# Fitting a nanobody to ribosomal protein bS6

How does a protein grip a surface where charged side chains, nonpolar patches and exposed backbone lie side by side? Each polar group it covers gives up water and needs a new partner, while each nonpolar patch calls for a matching shape. That is the problem posed by this site, made of helices, strands and loops, on bS6, a protein of the bacterial small ribosomal subunit.

Target sequence: MTKGGKMLNKYESMVVITPTLSEENAKKENESIKDFIKKNGGEILNSDEWGKKRLAYQINKFKEGYYFINYFTLDSTKLTKLDRFYKLHEYVIRNNILTK

Starting nanobody: QWQLVESGGGLVQAGGSLRLSCTASGFTVSDYDMGWYRQTAGNEREWVAFIYSNGDLLYADSVKGRFTISRDNAKNTVYLQMNSLKPEDTAVYYCAAVVARIIDGFSGYKRYWGQGTPVTVSS

Structure prediction before any mutation:
Amino acid sequence: MTKGGKMLNKYESMVVITPTLSEENAKKENESIKDFIKKNGGEILNSDEWGKKRLAYQINKFKEGYYFINYFTLDSTKLTKLDRFYKLHEYVIRNNILTK
Amino acid sequence: QWQLVESGGGLVQAGGSLRLSCTASGFTVSDYDMGWYRQTAGNEREWVAFIYSNGDLLYADSVKGRFTISRDNAKNTVYLQMNSLKPEDTAVYYCAAVVARIIDGFSGYKRYWGQGTPVTVSS
């Protein structure tokens, strides 16, 4: 009842971490992303770890990587901050962000 | 043809200051998002400070309040002013420029790196 008032939308974001890291270190990088979301007022609803995967076709120099899908809430005005955070994260090689 | 050359590293006492420079050739620094990263022996390289092409800034929590990133477009140079240095700031510091592109419907990134400039902070 009294917890209303925030405009939090649900999002899904796939993050691909470079295959040159260990699995342990790739998980640490995804934890850093989840922490950033929480720091900006979001909530992690679920996080799927697909592990090390290869793409079916070659469009990018990095065909292989650790695939994570994070499901979260966040104020829509903070999405630009998340997108910018991916950019500075050296080991993030690909990402998307989808509204749910 | 793109080059980034870092300079300004060296040995400094704890509590001291250093100013790192990253001079670019082959591109204009204000056209791209750029940042400083550092790497200690045996560890993965970590981001430190970032300046986006629109001028917005972001700092790692470990350096916030002590480090300042800036750029001088006339000199095509990005700076890192490092104050109140601590021994744990000892690392090789790298400058990078980030190019974003769409790859099969996803955001993808290519990063161009300098050679690095070593910084040692003695106690």

Residues are numbered sequentially along each chain, not by an antibody scheme. Each candidate changes the binder and is compared with the parent, the best design up to that point. All structures and outcomes here are computational, predicted by a model rather than measured in an assay.

## CDR3 and CDR2

What happens with D104→W, which puts a large aromatic ring in place of a small acid? In the parent, this CDR3 aspartate only grazes target I59 and R94.

Result: The candidate ranks far lower, and the parent stays. The model cannot place the binder reliably, so no contacts explain the loss. Tryptophan may be too bulky here, or the loop may need aspartate to hold its shape.

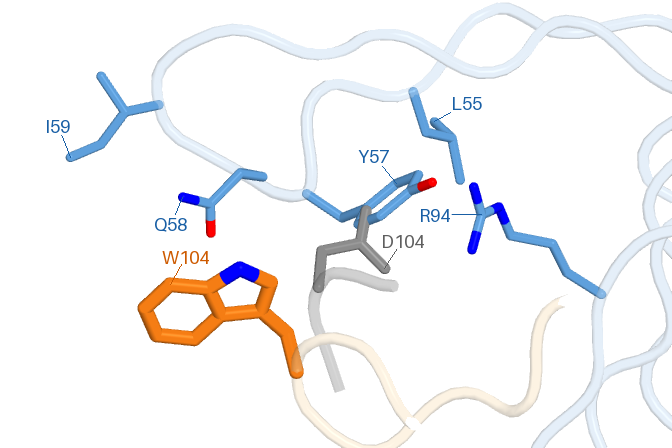
D104→W near target Y57, I59 and R94, with the old side chain in gray, the new one in orange and target residues in blue. The close-ups each come from a single predicted structure, whose polar contacts are dashed; the text counts only contacts that most of the models share.

What does Y52→T do in CDR2? The tyrosine lies against target R84 and hydrogen-bonds to its backbone.

Result: Predicted binding is stronger, and this candidate becomes the parent. T52 itself has no lasting contact with the target, but binder L58 now rests on target R84. Binder E44 loses its contact with target L21 and its hydrogen bond to Y91, and nears the like-charged target E29, while binder W47 leaves target F85. The smaller residue may let the binder settle differently, though these contacts do not account for the gain.

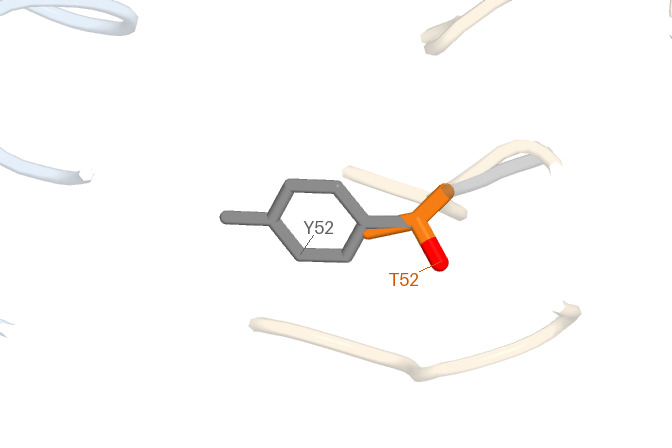
Y52→T, with the old binder laid onto the new pose and no target residue close enough to draw.

How do V98→Y and S107→G fare together in CDR3? The valine touches target K87, and the serine makes a backbone-to-backbone hydrogen bond with target N95, on a strand.

Result: This is expected to be a much weaker binder, with no dependable pose, and neither change is kept. Tyrosine could crowd target K87, and glycine could loosen the backbone that pairs with the strand, but the two effects cannot be separated.

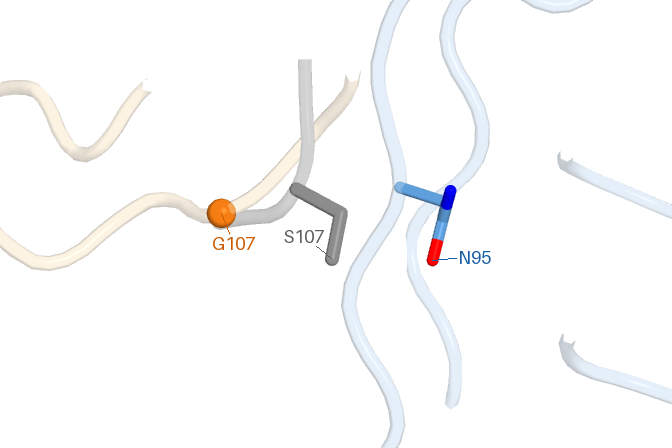
S107→G, one of the two changes, beside target N95.

## CDR3 along the target strand

What follows from Y109→R, an aromatic ring exchanged for a flexible cation? The tyrosine nestles against target Y86, K87 and V92, pairs its backbone with I93 and hydrogen-bonds to N95.

Result: Predicted binding is far weaker, so tyrosine stays. No trustworthy complex emerges. Arginine probably fills the ring's space poorly, and it would bring a positive charge close to target K87.

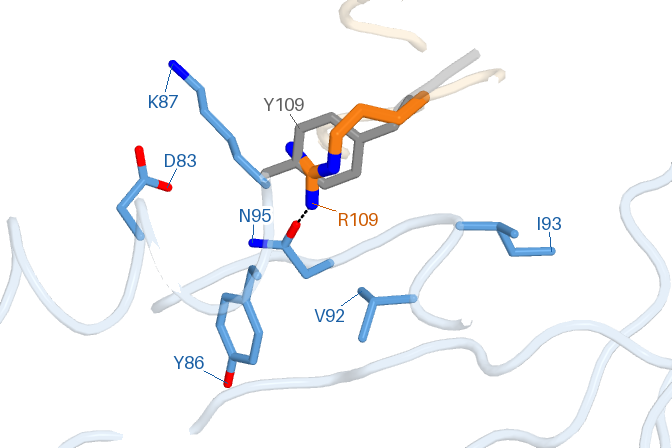
Y109→R among target Y86, K87, V92, I93 and N95.

What about G108→N, one position earlier? Glycine, with no side chain, only brushes target I93 and R94.

Result: The candidate ranks far higher and is the new parent. N108 lies against target R94, and binder D33 adds close contact with target K87. The side chain plausibly fills empty space, and replacing glycine may also steady the loop.

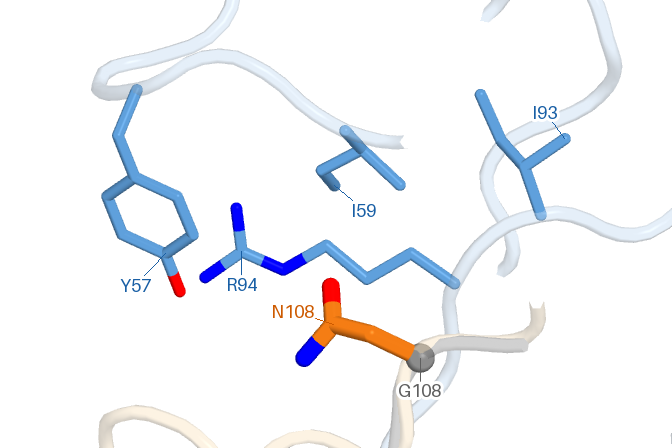
G108→N beside target Y57, I59, I93 and R94.

How does Y109→F, which removes the hydroxyl, compare? In this parent the tyrosine contacts target Y86, K87 and V92, hydrogen-bonds to N95, and uses its backbone to bond with I93 and N60.

Result: The two rank about equally, and the parent is retained. F109 keeps the ring contacts and the pairing with target I93 but loses the bonds to N95 and N60; binder F50 picks up target K87. The ring appears to matter more than the hydroxyl.

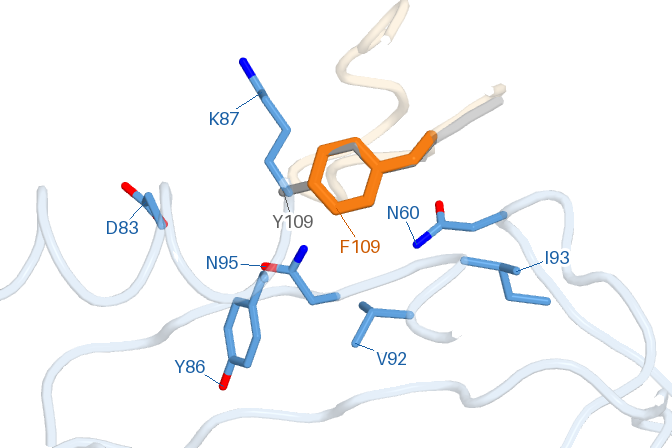
Y109→F with target N60, Y86, K87, V92, I93 and N95.

What comes of two threonines in CDR3, A100→T and K110→T? The alanine scarcely reaches target K87, and the lysine leans on N60 in a target loop.

Result: This candidate is expected to be a stronger binder, and both changes carry forward. T110 adds a hydrogen bond to target N60, while T100 remains at the fringe of target K87. Binder N108 shifts its packing from target R94 to Y57. The new bond is a plausible cause, but neither change is tested alone.

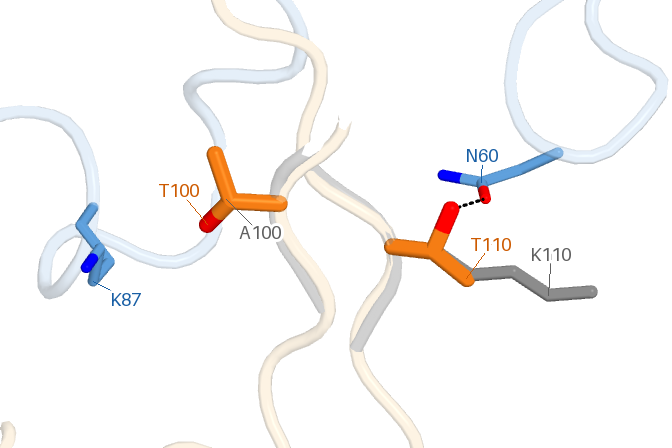
A100→T and K110→T with target N60 and K87.

Where do F106→Q and T110→L leave the design? The phenylalanine spreads over target M14, R94, N95 and N96, and the threonine touches and hydrogen-bonds to target N60.

Result: Predicted binding is essentially unchanged, and neither change is adopted. Q106 still meets target M14 and R94 and adds a hydrogen bond to Y57. L110 touches target N60 without bonding to it. A gain may offset a loss, or both changes may be mild.

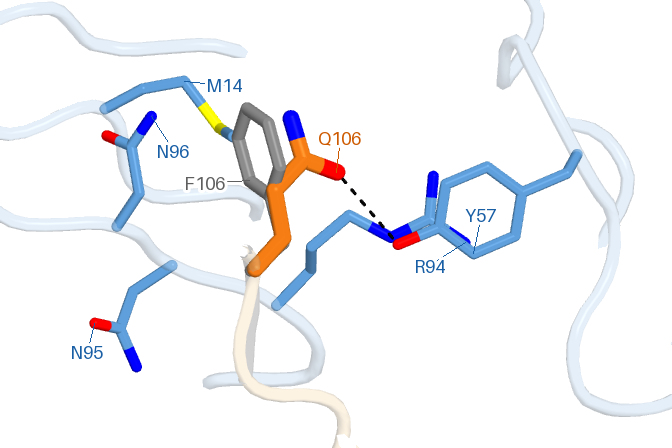
F106→Q, one of the two changes, with target M14, Y57, R94, N95 and N96.

And Y109→N, which offers a small amide? The parent's tyrosine sits against target Y86, K87, V92 and I93, with hydrogen bonds to N60, I93 and N95.

Result: It ranks far below the parent and is dropped. N109 retains only the backbone pairing with target I93. Binder I103 and N108 both lose target Y57, although binder D56 gains contact with target R84. Taken with the arginine and phenylalanine candidates, this suggests that a ring at 109 both covers the target and positions the surrounding loop.

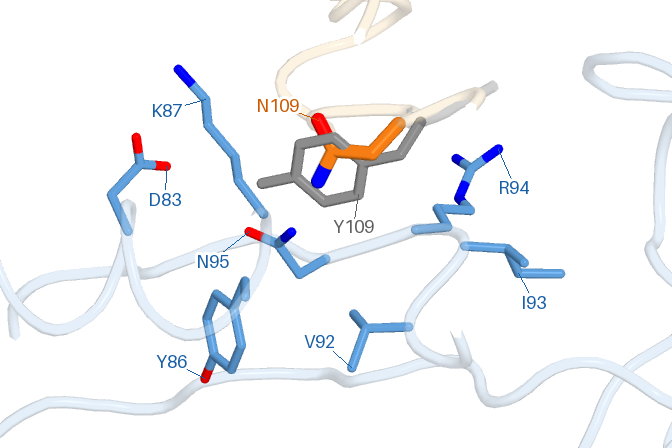
Y109→N among target Y86, K87, V92, I93 and N95.

## CDR3 and the target loops

What does a negative charge do, introduced by N108→D? The asparagine now rests on target Y57 and hydrogen-bonds to Y57 and R94.

Result: The ranking hardly moves, and asparagine stays. D108 forms a salt bridge with target R94, keeps the bond to Y57 and packs against both, as well as I59. Meanwhile binder Y109 and T110 lose their bonds to target N60. Those losses, or the cost of stripping water from a charge, may cancel the salt bridge.

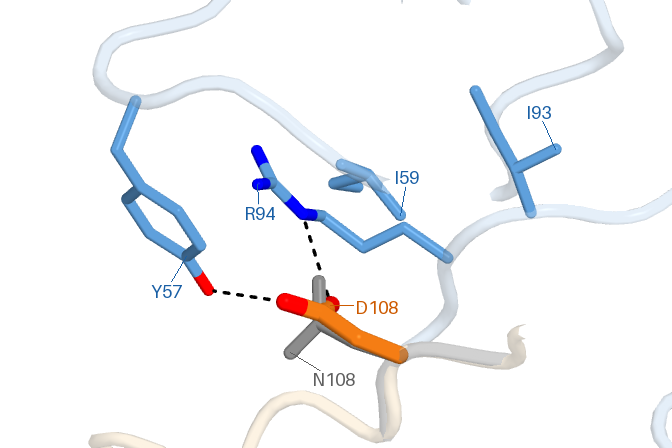
N108→D beside target Y57, I59, I93 and R94.

How does the interface respond to R111→S? This arginine lies along target E90 and hydrogen-bonds to the backbone of target Y86, K87, H89, E90 and V92, where a helix gives way to a loop.

Result: Predicted binding is weaker, and the parent stands. S111 makes only a glancing contact with target N60. The end of a helix exposes carbonyl oxygens that suit arginine's positive charge and several donors, and serine is presumably too short to reach them.

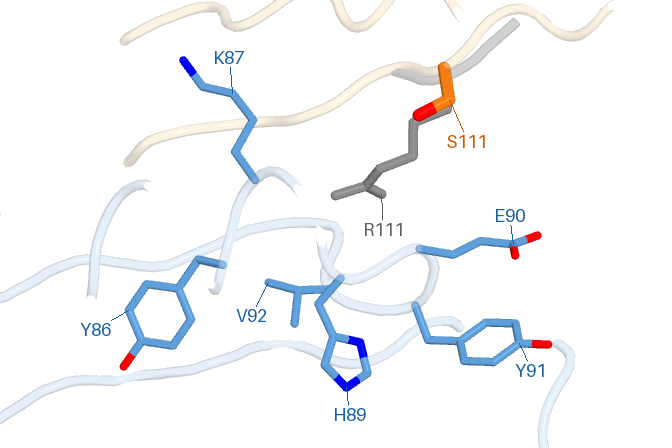
R111→S with target Y86, K87, H89, E90, Y91 and V92.

What is the effect of I103→F, from a branched side chain to an aromatic one? The isoleucine touches target Y57.

Result: The candidate ranks level with the parent and is not taken up. F103 meets the same tyrosine and nothing new, so either nonpolar side chain seems adequate.

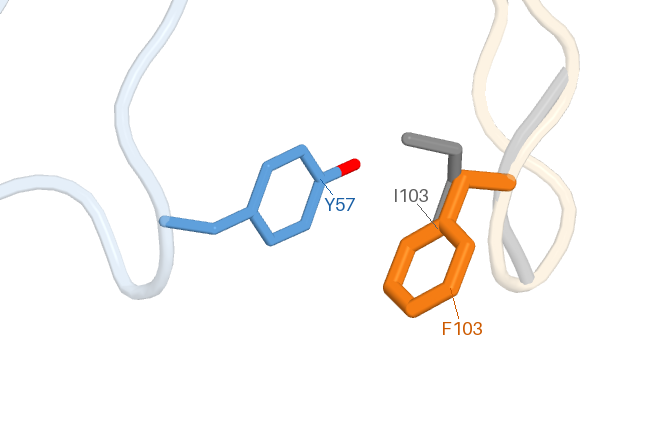
I103→F next to target Y57.

## The helix face and the CDR3 contacts

What happens when L58→D in CDR2 is combined with S107→T in CDR3? The leucine rests on R84 of the target helix, and the serine pairs its backbone with target N95.

Result: Expected binding is about the same, so the parent remains. T107 preserves the backbone bond, which needs no particular side-chain group. D58 forms a salt bridge with target R84 as binder D56 loses its own, and binder F50 gains contact with target R84 and K87. In effect, one salt bridge seems to replace another.

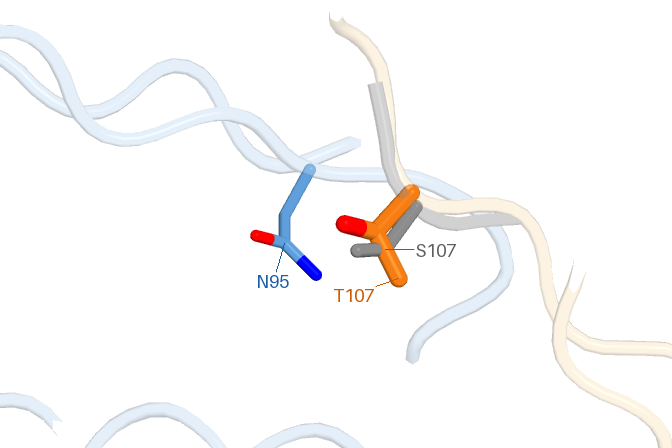
S107→T, one of the two changes, beside target N95.

How does F106→N fare, with a short polar side chain replacing the ring? The phenylalanine covers target M14, R94, N95 and N96.

Result: There is little difference in rank, and phenylalanine is kept. N106 stays against target R94 and hydrogen-bonds to Y57 and N96. Polar bonds apparently make up for lost packing, which also fits the candidate carrying glutamine here.

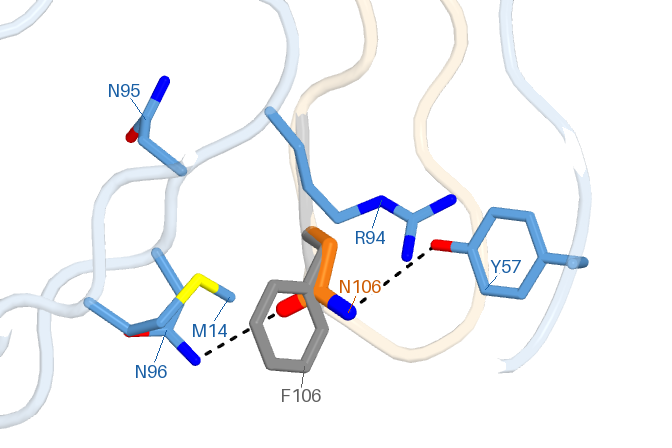
F106→N with target M14, Y57, R94, N95 and N96.

What about R111→F, a large side chain with no charge? The arginine contacts target E90 and bonds to the target backbone at Y86, K87, H89, E90 and V92.

Result: The model expects a weaker binder, and arginine stays. F111 keeps the contact with target E90 but none of the hydrogen bonds, while binder F50 gains target K87. Since serine and phenylalanine both fall short, arginine's donors and charge probably matter more than bulk.

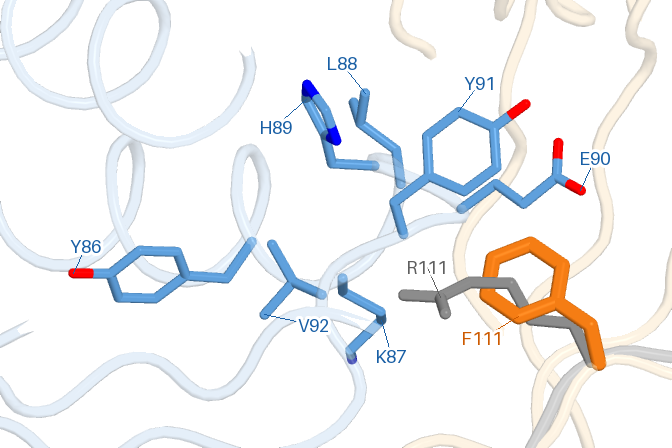
R111→F with the target stretch from Y86 to V92.

What does L58→D do alone? As before, the parent's leucine lies against target R84.

Result: Predicted binding again matches the parent's, and leucine is retained. The salt bridge to target R84 passes from binder D56 to D58, and binder F50 meets target R84 and K87. The rearrangement therefore follows from this change, and S107→T appears to add little either way.

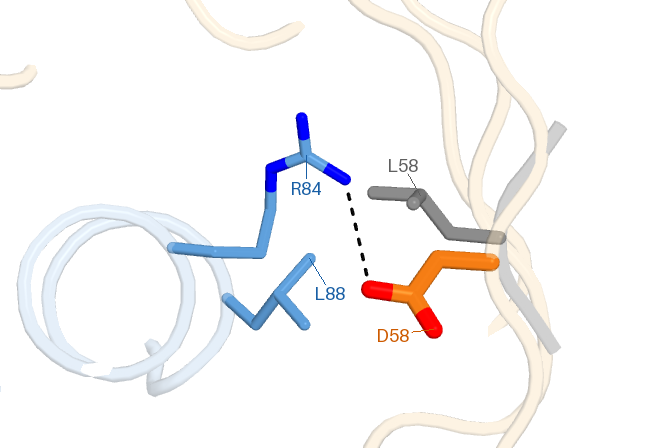
L58→D beside target R84 and L88.

Where does N108→Y rank, with a phenol ring replacing the amide? The asparagine touches target Y57 and hydrogen-bonds to Y57 and R94.

Result: It ranks lower and is set aside. Y108 leans on target R94 but loses both hydrogen bonds and the contact with Y57. Across glycine, asparagine, aspartate and tyrosine, a compact polar side chain seems the best fit.

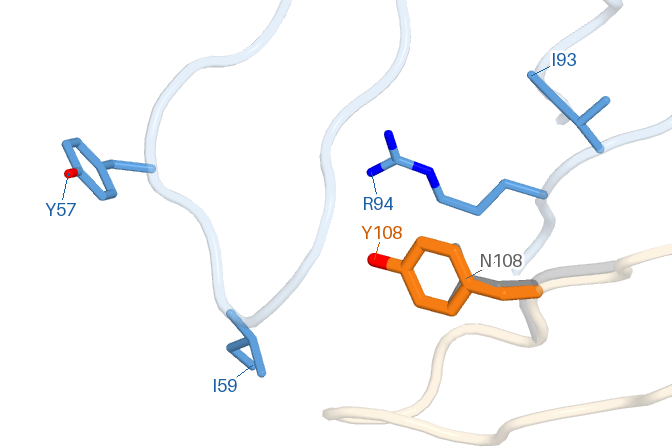
N108→Y beside target Y57, I59, I93 and R94.

## The whole interface

The best design carries Y52→T, A100→T, G108→N and K110→T. It ranks far higher than the starting nanobody, and its interface is modelled with confidence.

Final sequence: QWQLVESGGGLVQAGGSLRLSCTASGFTVSDYDMGWYRQTAGNEREWVAFITSNGDLLYADSVKGRFTISRDNAKNTVYLQMNSLKPEDTAVYYCAAVVTRIIDGFSNYTRYWGQGTPVTVSS

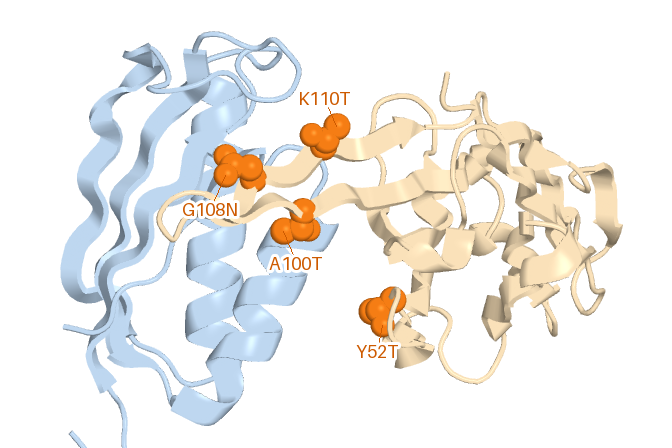
The final complex, with the target in pale blue, the binder in pale orange and the side chains that differ from the start as orange spheres.

What, then, does this target want from a binder? The predictions favor a CDR3 that pairs its backbone with target I93 and N95 and supplies three kinds of side chain. Position 108 takes a compact polar residue, asparagine or aspartate, by target Y57 and R94. Position 109 takes an aromatic ring, tyrosine or phenylalanine, against target Y86, K87 and V92. Position 111 takes arginine, which bonds to the backbone at the end of the target helix. Threonine is also favored over tyrosine at binder position 52, as is the threonine pair at 100 and 110.

Around this core, binder D33, R45 and D56 form modelled salt bridges with target K87, E90 and R84, respectively, and binder W47 and F50 cover target L88, though no candidate varies these residues. Binder positions 58, 103 and 106 accept the alternatives tried, and 107 accepts threonine, all without predicted gain.

The predictions argue against losing the ring at binder position 109 or the arginine at 111, against glycine or tyrosine at 108, against tryptophan at 104, and against combining V98→Y with S107→G. They also favor judging a new hydrogen bond or salt bridge by what the rest of the interface gives up to make it.